Side-chain replacements in a minibinder against a GatB/YqeY domain-containing protein

The surface covered by the binder was an almost entirely helical part of a GatB/YqeY domain-containing protein, where charged and polar side chains lay among leucines, alanines, a valine and a tyrosine. Every structure and outcome here was computed by prediction, and none was tested experimentally.

The target sequence, possibly one domain of a larger protein, was: MTLTERLKDEQIAAMKARNKPRLGAIRLVLAAIKQREVDERITLSDEDVLAVLVKMVKQRRDSVAQYEAANRQDLADVELAEIAVLDEFMPQPLSDDEVIALLDEAVASTGAVSMQDMGKLMGVLKPLIQGRADMGKVSQLVKAKLG

The starting design, a minibinder of 94 residues, was: RSRPERRTARLLRRLERELSEVKARQEAGADPKALIKELRAMIKNFKRHYKRLKELKKTKPTPGIKAGIMDLRHMIWRAQAALVQAEEAYAAQQ

Predicted starting complex, target first:
Amino acid sequence: MTLTERLKDEQIAAMKARNKPRLGAIRLVLAAIKQREVDERITLSDEDVLAVLVKMVKQRRDSVAQYEAANRQDLADVELAEIAVLDEFMPQPLSDDEVIALLDEAVASTGAVSMQDMGKLMGVLKPLIQGRADMGKVSQLVKAKLG
Amino acid sequence: RSRPERRTARLLRRLERELSEVKARQEAGADPKALIKELRAMIKNFKRHYKRLKELKKTKPTPGIKAGIMDLRHMIWRAQAALVQAEEAYAAQQ
């Protein structure tokens, strides 16, 4: 079952349960998927859908930080509730050891030896870690390995 | 509140009312083809205001302006979700 199919199934379930906040959040994901499919004239893979989810969560976490700084916890809580729904469709976070293991495997498979190989390395690595690890931390690990 | 923050708050209240009215009609079973047209126009208008508020933030990065931008982004996403619902309803009629 693809991630898109799972989202559509969960949309139907949320409708039947009359769970308006959950339904609204799932519809936001489906809207973002459709917009990208129309713009790029493709059908999104699970990797692409995960990228959509990662972006949506990041935007909402930025909103949470700004609302909390403005002493508007009521609005931050709305964003946090939506993040919780989105998180259900994202893979479990990788441990630091798992990230390092995947990086080592990607280096071996690509033959990466320098920063010029970053694009090739990230092309193999990104699908494995996206939504499961901090990309800034991963980038630092890559620099340490290749630099 | 500064004048730009008051204007932003008034704008957002108006836009929120517009979205709520469309969503209420959608829940009441309004024609999905008409809703698609309205929602597309509404989203375009919301995005125009979002861009303008982001430009305003460059010179007036006050808490009220920042909150307004966040509120409007959330409203755009809710309108997009309503558009998906309308498109699904229209497709089911074909």

The model could not place this design on the target with confidence. Each candidate carried one replacement in the running best and was compared with it. All the replaced residues lay in the binder's third helix.

The first candidate changed glutamine 85 to tyrosine, and it ranked better. There was now a credible pose, in which the binder's Tyr85 lay against the target's Arg27. An aromatic ring offers a broad face to arginine's long, flat-ended side chain, which may have helped settle the helix. The tyrosine was carried forward.

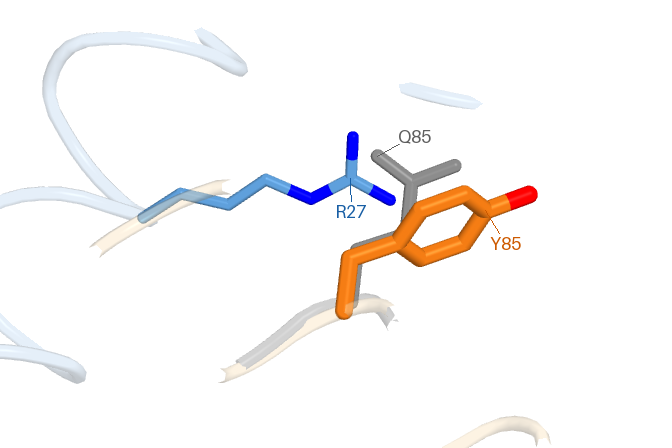
Glutamine 85 to tyrosine beside the target's Arg27, with the old side chain gray, the new one orange and target residues blue. These views use one predicted model apiece and draw its polar contacts as dashes; only those that persist from model to model count as bonds in the text.

Replacing lysine 66 with glutamate gave a candidate that ranked far worse. The lysine had only grazed the target's Gln66, yet without it the placement became uncertain. So faint a contact did not explain the loss, though reversing the charge may have mattered.

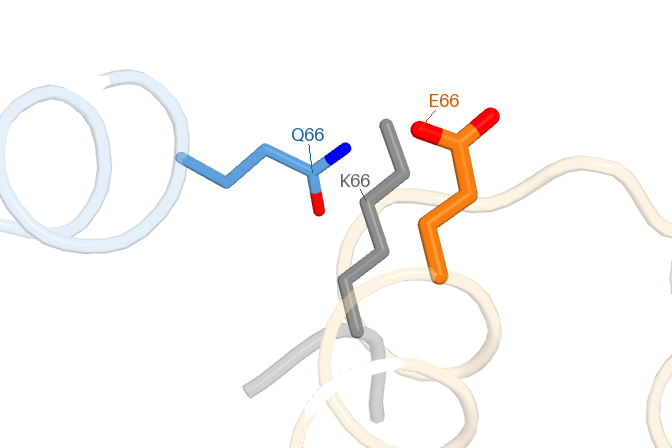
Lysine 66 to glutamate, shown with the target's Gln66.

With alanine 81 to aspartate, the design ranked far worse. The alanine had fitted against the target's Arg27 and Leu28, and the variant had no dependable pose. Aspartate holds its charge close to the backbone, where it probably could not avoid the nonpolar leucine.

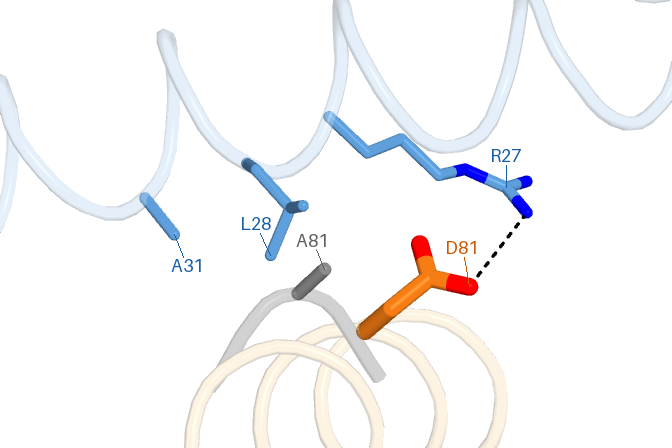
Alanine 81 to aspartate, with the target's Arg27, Leu28 and Ala31.

Tyrosine 85 to leucine ranked far worse. The tyrosine's contact with the target's Arg27 gave way to an unresolved placement. Leucine is hydrophobic but lacks a flat ring, so nonpolar character alone seemed insufficient here.

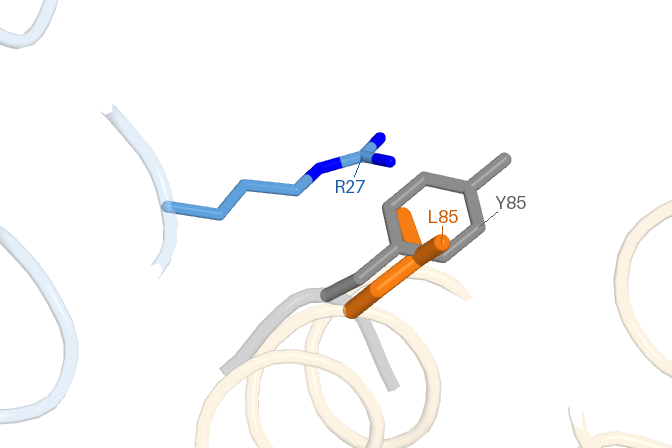
Tyrosine 85 to leucine, next to the target's Arg27.

The candidate bearing tryptophan 77 to leucine ranked far worse. The tryptophan had spanned the target's Leu28, Gln59 and Arg60, whereas the leucine variant could not be positioned reliably. A much smaller side chain presumably could not cover that stretch.

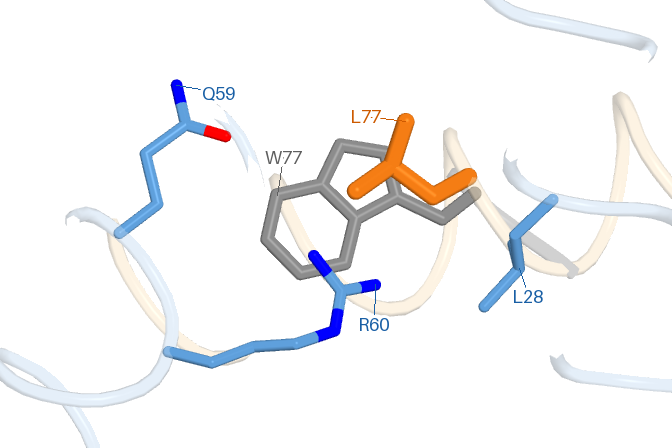
Tryptophan 77 to leucine, with the target's Leu28, Gln59 and Arg60.

Changing tryptophan 77 to phenylalanine also ranked far worse. Keeping an aromatic ring did not preserve a trustworthy pose against the target's Leu28, Gln59 and Arg60. The site appeared to need the size or shape of tryptophan's fused rings.

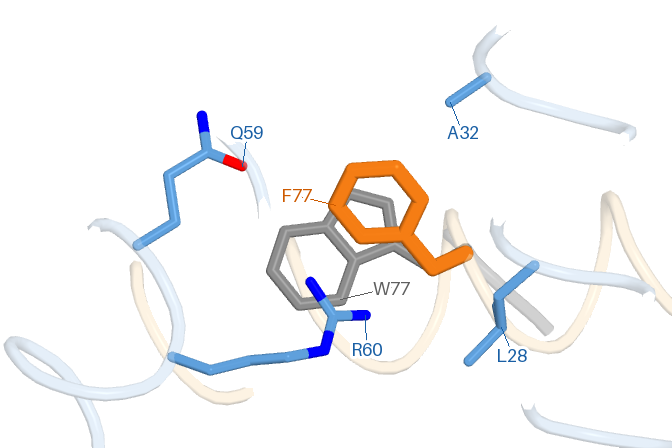
Tryptophan 77 to phenylalanine, among the target's Leu28, Ala32, Gln59 and Arg60.

When histidine 74 became phenylalanine, the candidate ranked far worse. The histidine had rested against the target's Tyr67 and Glu79 and hydrogen-bonded to both. Phenylalanine has no ring nitrogens to make such bonds, a likely reason that the pose became doubtful.

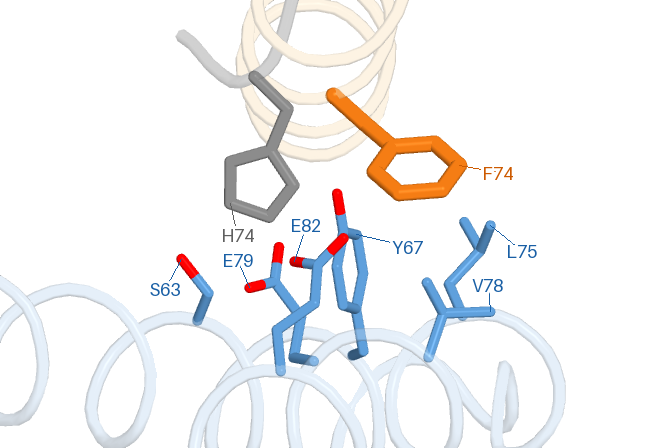
Histidine 74 to phenylalanine, with the target's Ser63, Tyr67, Leu75, Val78, Glu79 and Glu82.

Tyrosine 85 to tryptophan left the ranking about the same. The tryptophan leaned on the target's Arg27 as the tyrosine had. Set beside the glutamine and leucine results, this suggested that an aromatic face was the useful feature. The running best kept its tyrosine.

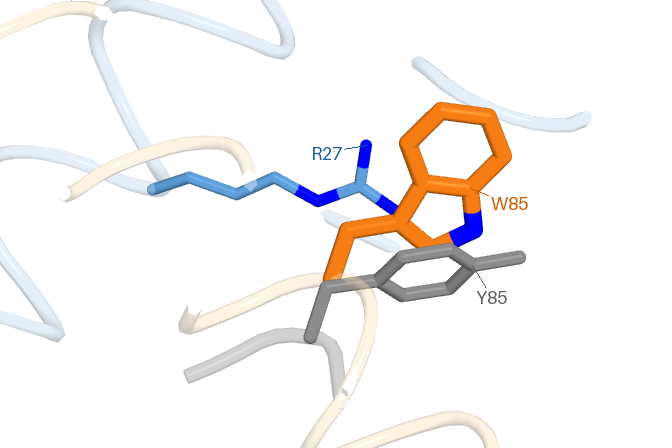
Tyrosine 85 to tryptophan, alongside the target's Arg27.

The candidate with alanine 81 to glutamate ranked about level with the running best. The glutamate met the target's Gly24 and Leu28, where the alanine had met Arg27 and Leu28. Elsewhere, the binder's Val84 gained contact with the target's Arg27, and the binder's Glu88 formed a salt bridge to that arginine. The binder's Met70 and His74 stopped nestling against the target's Ser63 and Glu79, respectively. Glutamate is longer than aspartate and may have carried its charge clear of the leucine, with gains and losses roughly cancelling. The alanine stayed.

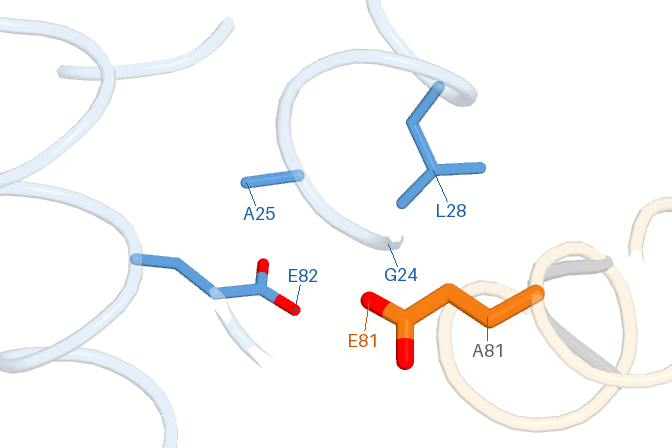
Alanine 81 to glutamate, with the old binder laid onto the new pose and the target's Gly24, Ala25, Leu28 and Glu82 drawn.

After alanine 67 to glutamine, the design ranked far worse. The alanine had just brushed the target's Tyr67 and Ala70, and the variant had no convincing placement. There may have been too little room for a longer, polar side chain.

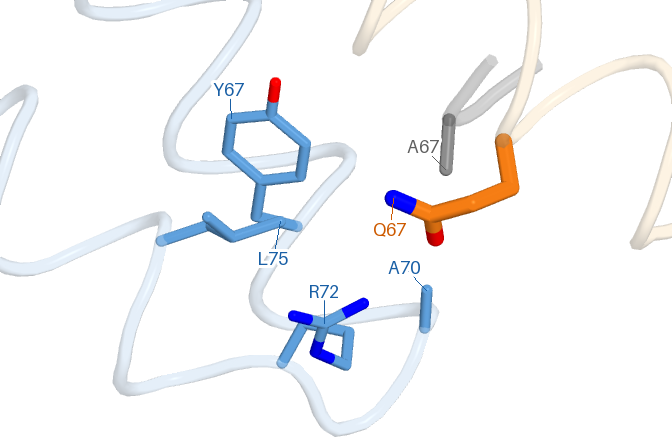
Alanine 67 to glutamine, near the target's Tyr67, Ala70, Arg72 and Leu75.

Tryptophan 77 to methionine ranked worse. The drop was smaller than with leucine or phenylalanine, but the pose was again uncertain. Methionine's flexible chain perhaps adapted somewhat to the target's Leu28, Gln59 and Arg60 without matching the breadth of tryptophan.

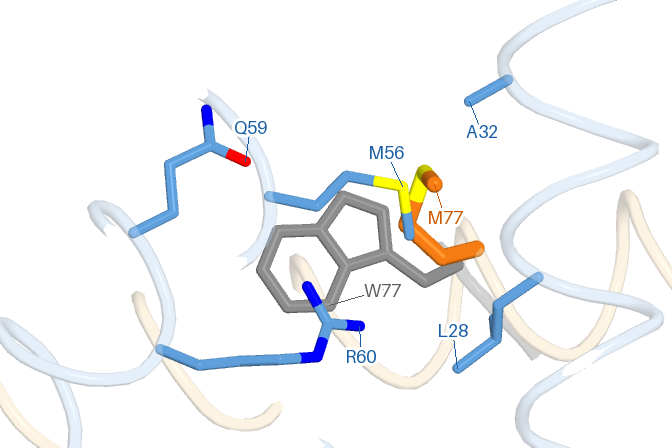
Tryptophan 77 to methionine, with the target's Leu28, Ala32, Met56, Gln59 and Arg60.

Exchanging alanine 81 for proline made the design rank worse. The model no longer settled on a pose, leaving the fit against the target's Arg27 and Leu28 in doubt. Proline lacks the backbone hydrogen that a helix uses for bonding, so it may have distorted this segment.

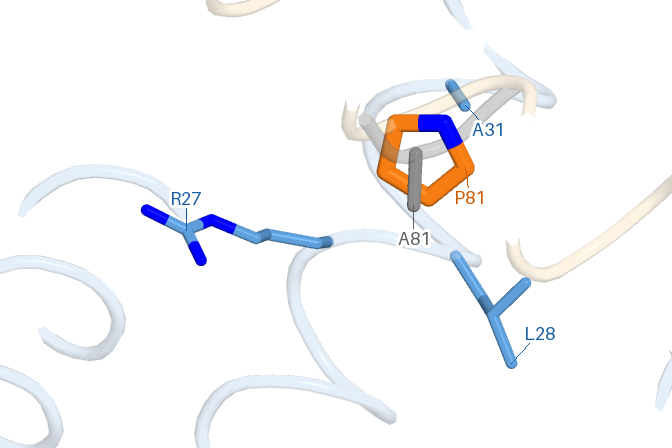
Alanine 81 to proline, beside the target's Arg27, Leu28 and Ala31.

For glutamate 88 to arginine, the ranking was far worse. The glutamate had made only glancing contact with the target's Gln11, too little to account for the unreliable pose that followed. Repulsion from nearby positive target residues such as Lys8 or Arg27 was one possibility.

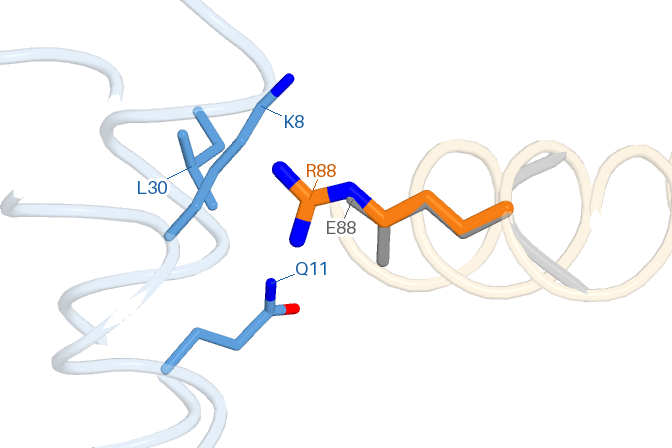
Glutamate 88 to arginine, with the variant laid onto the earlier design's pose and the target's Lys8, Gln11 and Leu30 drawn.

Valine 84 to isoleucine ranked worse. The valine had sat against the target's Leu30 and Ala31, while the isoleucine variant had no clear placement. One extra carbon may have overfilled a snug nonpolar contact.

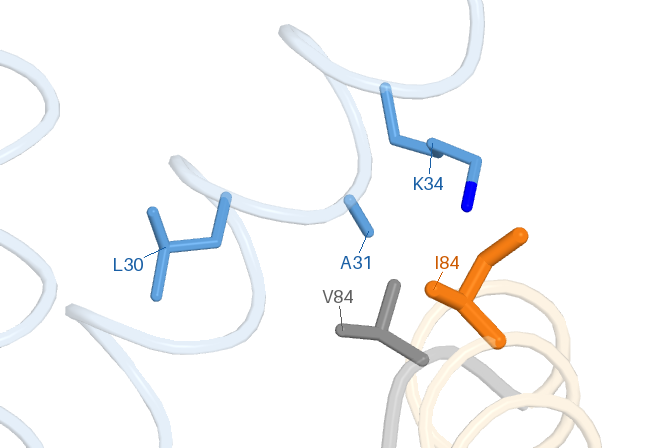
Valine 84 to isoleucine, with the target's Leu30, Ala31 and Lys34.

With glutamate 87 to histidine, the candidate ranked far better. The glutamate had formed a salt bridge with the target's Lys34, yet the histidine kept no consistent contact with the target. Further along the helix, the binder's Ala67, Asp71 and His74 gained close contacts with the target's Tyr67, Leu75 and Arg60, respectively. The binder's Met70 drew away from the target's Gln66, and hydrogen bonds were lost from the binder's Asp71 to the target's Tyr67 and from the binder's Arg73 to the target's Ser63. Removing the salt bridge may have let the helix reseat, but the contacts did not clearly explain so large a gain. This candidate became the running best.

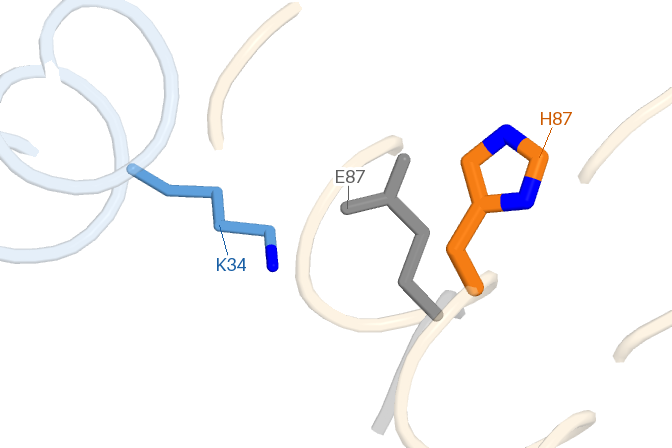
Glutamate 87 to histidine, shown with the target's Lys34.

Glycine 64 to glutamine ranked about the same. Both residues only skimmed the target's Ala70, suggesting an edge position with room to spare. The glycine was retained.

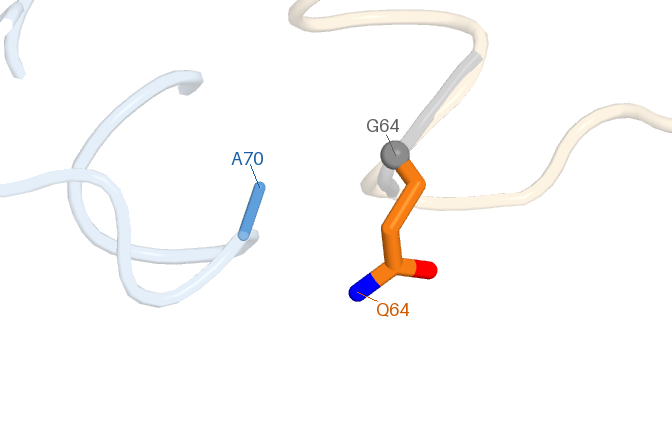
Glycine 64 to glutamine, near the target's Ala70.

The replacement of aspartate 71 by glutamate ranked better. Both residues touched the target's Leu75 and shared a hydrogen bond involving the backbone with the target's Tyr67, but the glutamate added a salt bridge to the target's Arg72. Its extra carbon probably brought the charge within reach. The binder's Met70 also regained the target's Gln66, and the binder's Arg73 gained a hydrogen bond to the backbone of the target's Gln59 and a salt bridge with its Asp62. The binder's His74 gave up the target's Arg60 and Ser63. The glutamate joined Tyr85 and His87 in the running best.

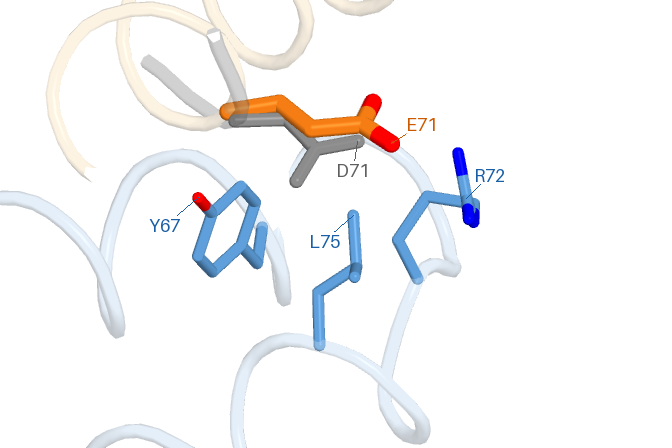
Aspartate 71 to glutamate, with the target's Tyr67, Arg72 and Leu75.

Methionine 70 to histidine made no real difference to the ranking. The histidine kept the methionine's contacts with the target's Ser63, Gln66 and Tyr67, reached its Asp62 as well, and added a hydrogen bond to Ser63. However, the binder's Arg73 lost its salt bridge to that aspartate, which may have offset the gain. The methionine stayed.

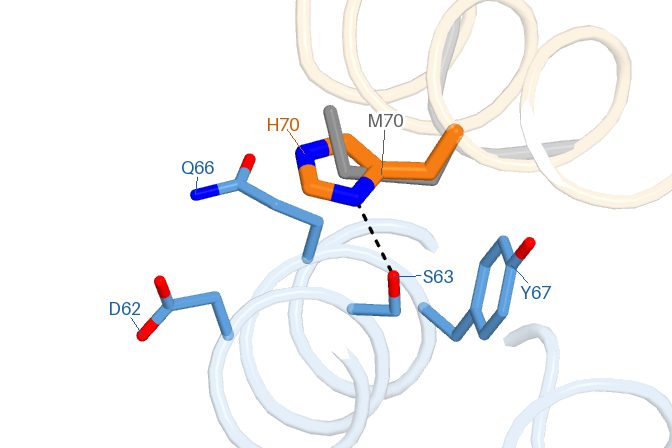
Methionine 70 to histidine, with the target's Asp62, Ser63, Gln66 and Tyr67.

The best design overall combined glutamine 85 to tyrosine, glutamate 87 to histidine and aspartate 71 to glutamate. It ranked far better than the start, and its interface was predicted with confidence.

Its sequence was: RSRPERRTARLLRRLERELSEVKARQEAGADPKALIKELRAMIKNFKRHYKRLKELKKTKPTPGIKAGIMELRHMIWRAQAALVYAHEAYAAQQ

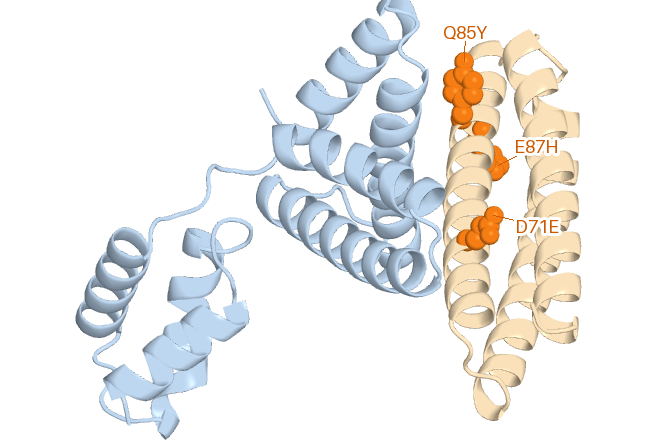
The whole final complex, with the target pale blue, the binder pale orange and the side chains that differ from the start as orange spheres.

The predictions favored an interface carried by the binder's third helix. They preferred tryptophan at binder position 77, finally lying against the target's Gln59 and Arg60, and tyrosine or tryptophan at 85 against the target's Arg27. Compact side chains suited the close approaches: alanine at 67 by the target's Tyr67, valine at 84 by its Ala31 and Lys34, and alanine at 81 by its Leu28, where glutamate was also tolerated. Methionine or histidine served at 70.

Among polar residues, the predictions favored glutamate at binder position 71 to reach the target's Arg72, and histidine at 74, which ended up hydrogen-bonded to the target's Glu82. Histidine was preferred at 87 despite the lost salt bridge. The binder's Arg73 and its first-helix Glu27 formed salt bridges with the target's Asp62 and Lys20, respectively, though neither was varied. The predictions argued against smaller side chains at binder position 77, leucine or glutamine at 85, phenylalanine at 74, aspartate or proline at 81, added bulk at 67 or 84, and charge reversals at 66 or 88.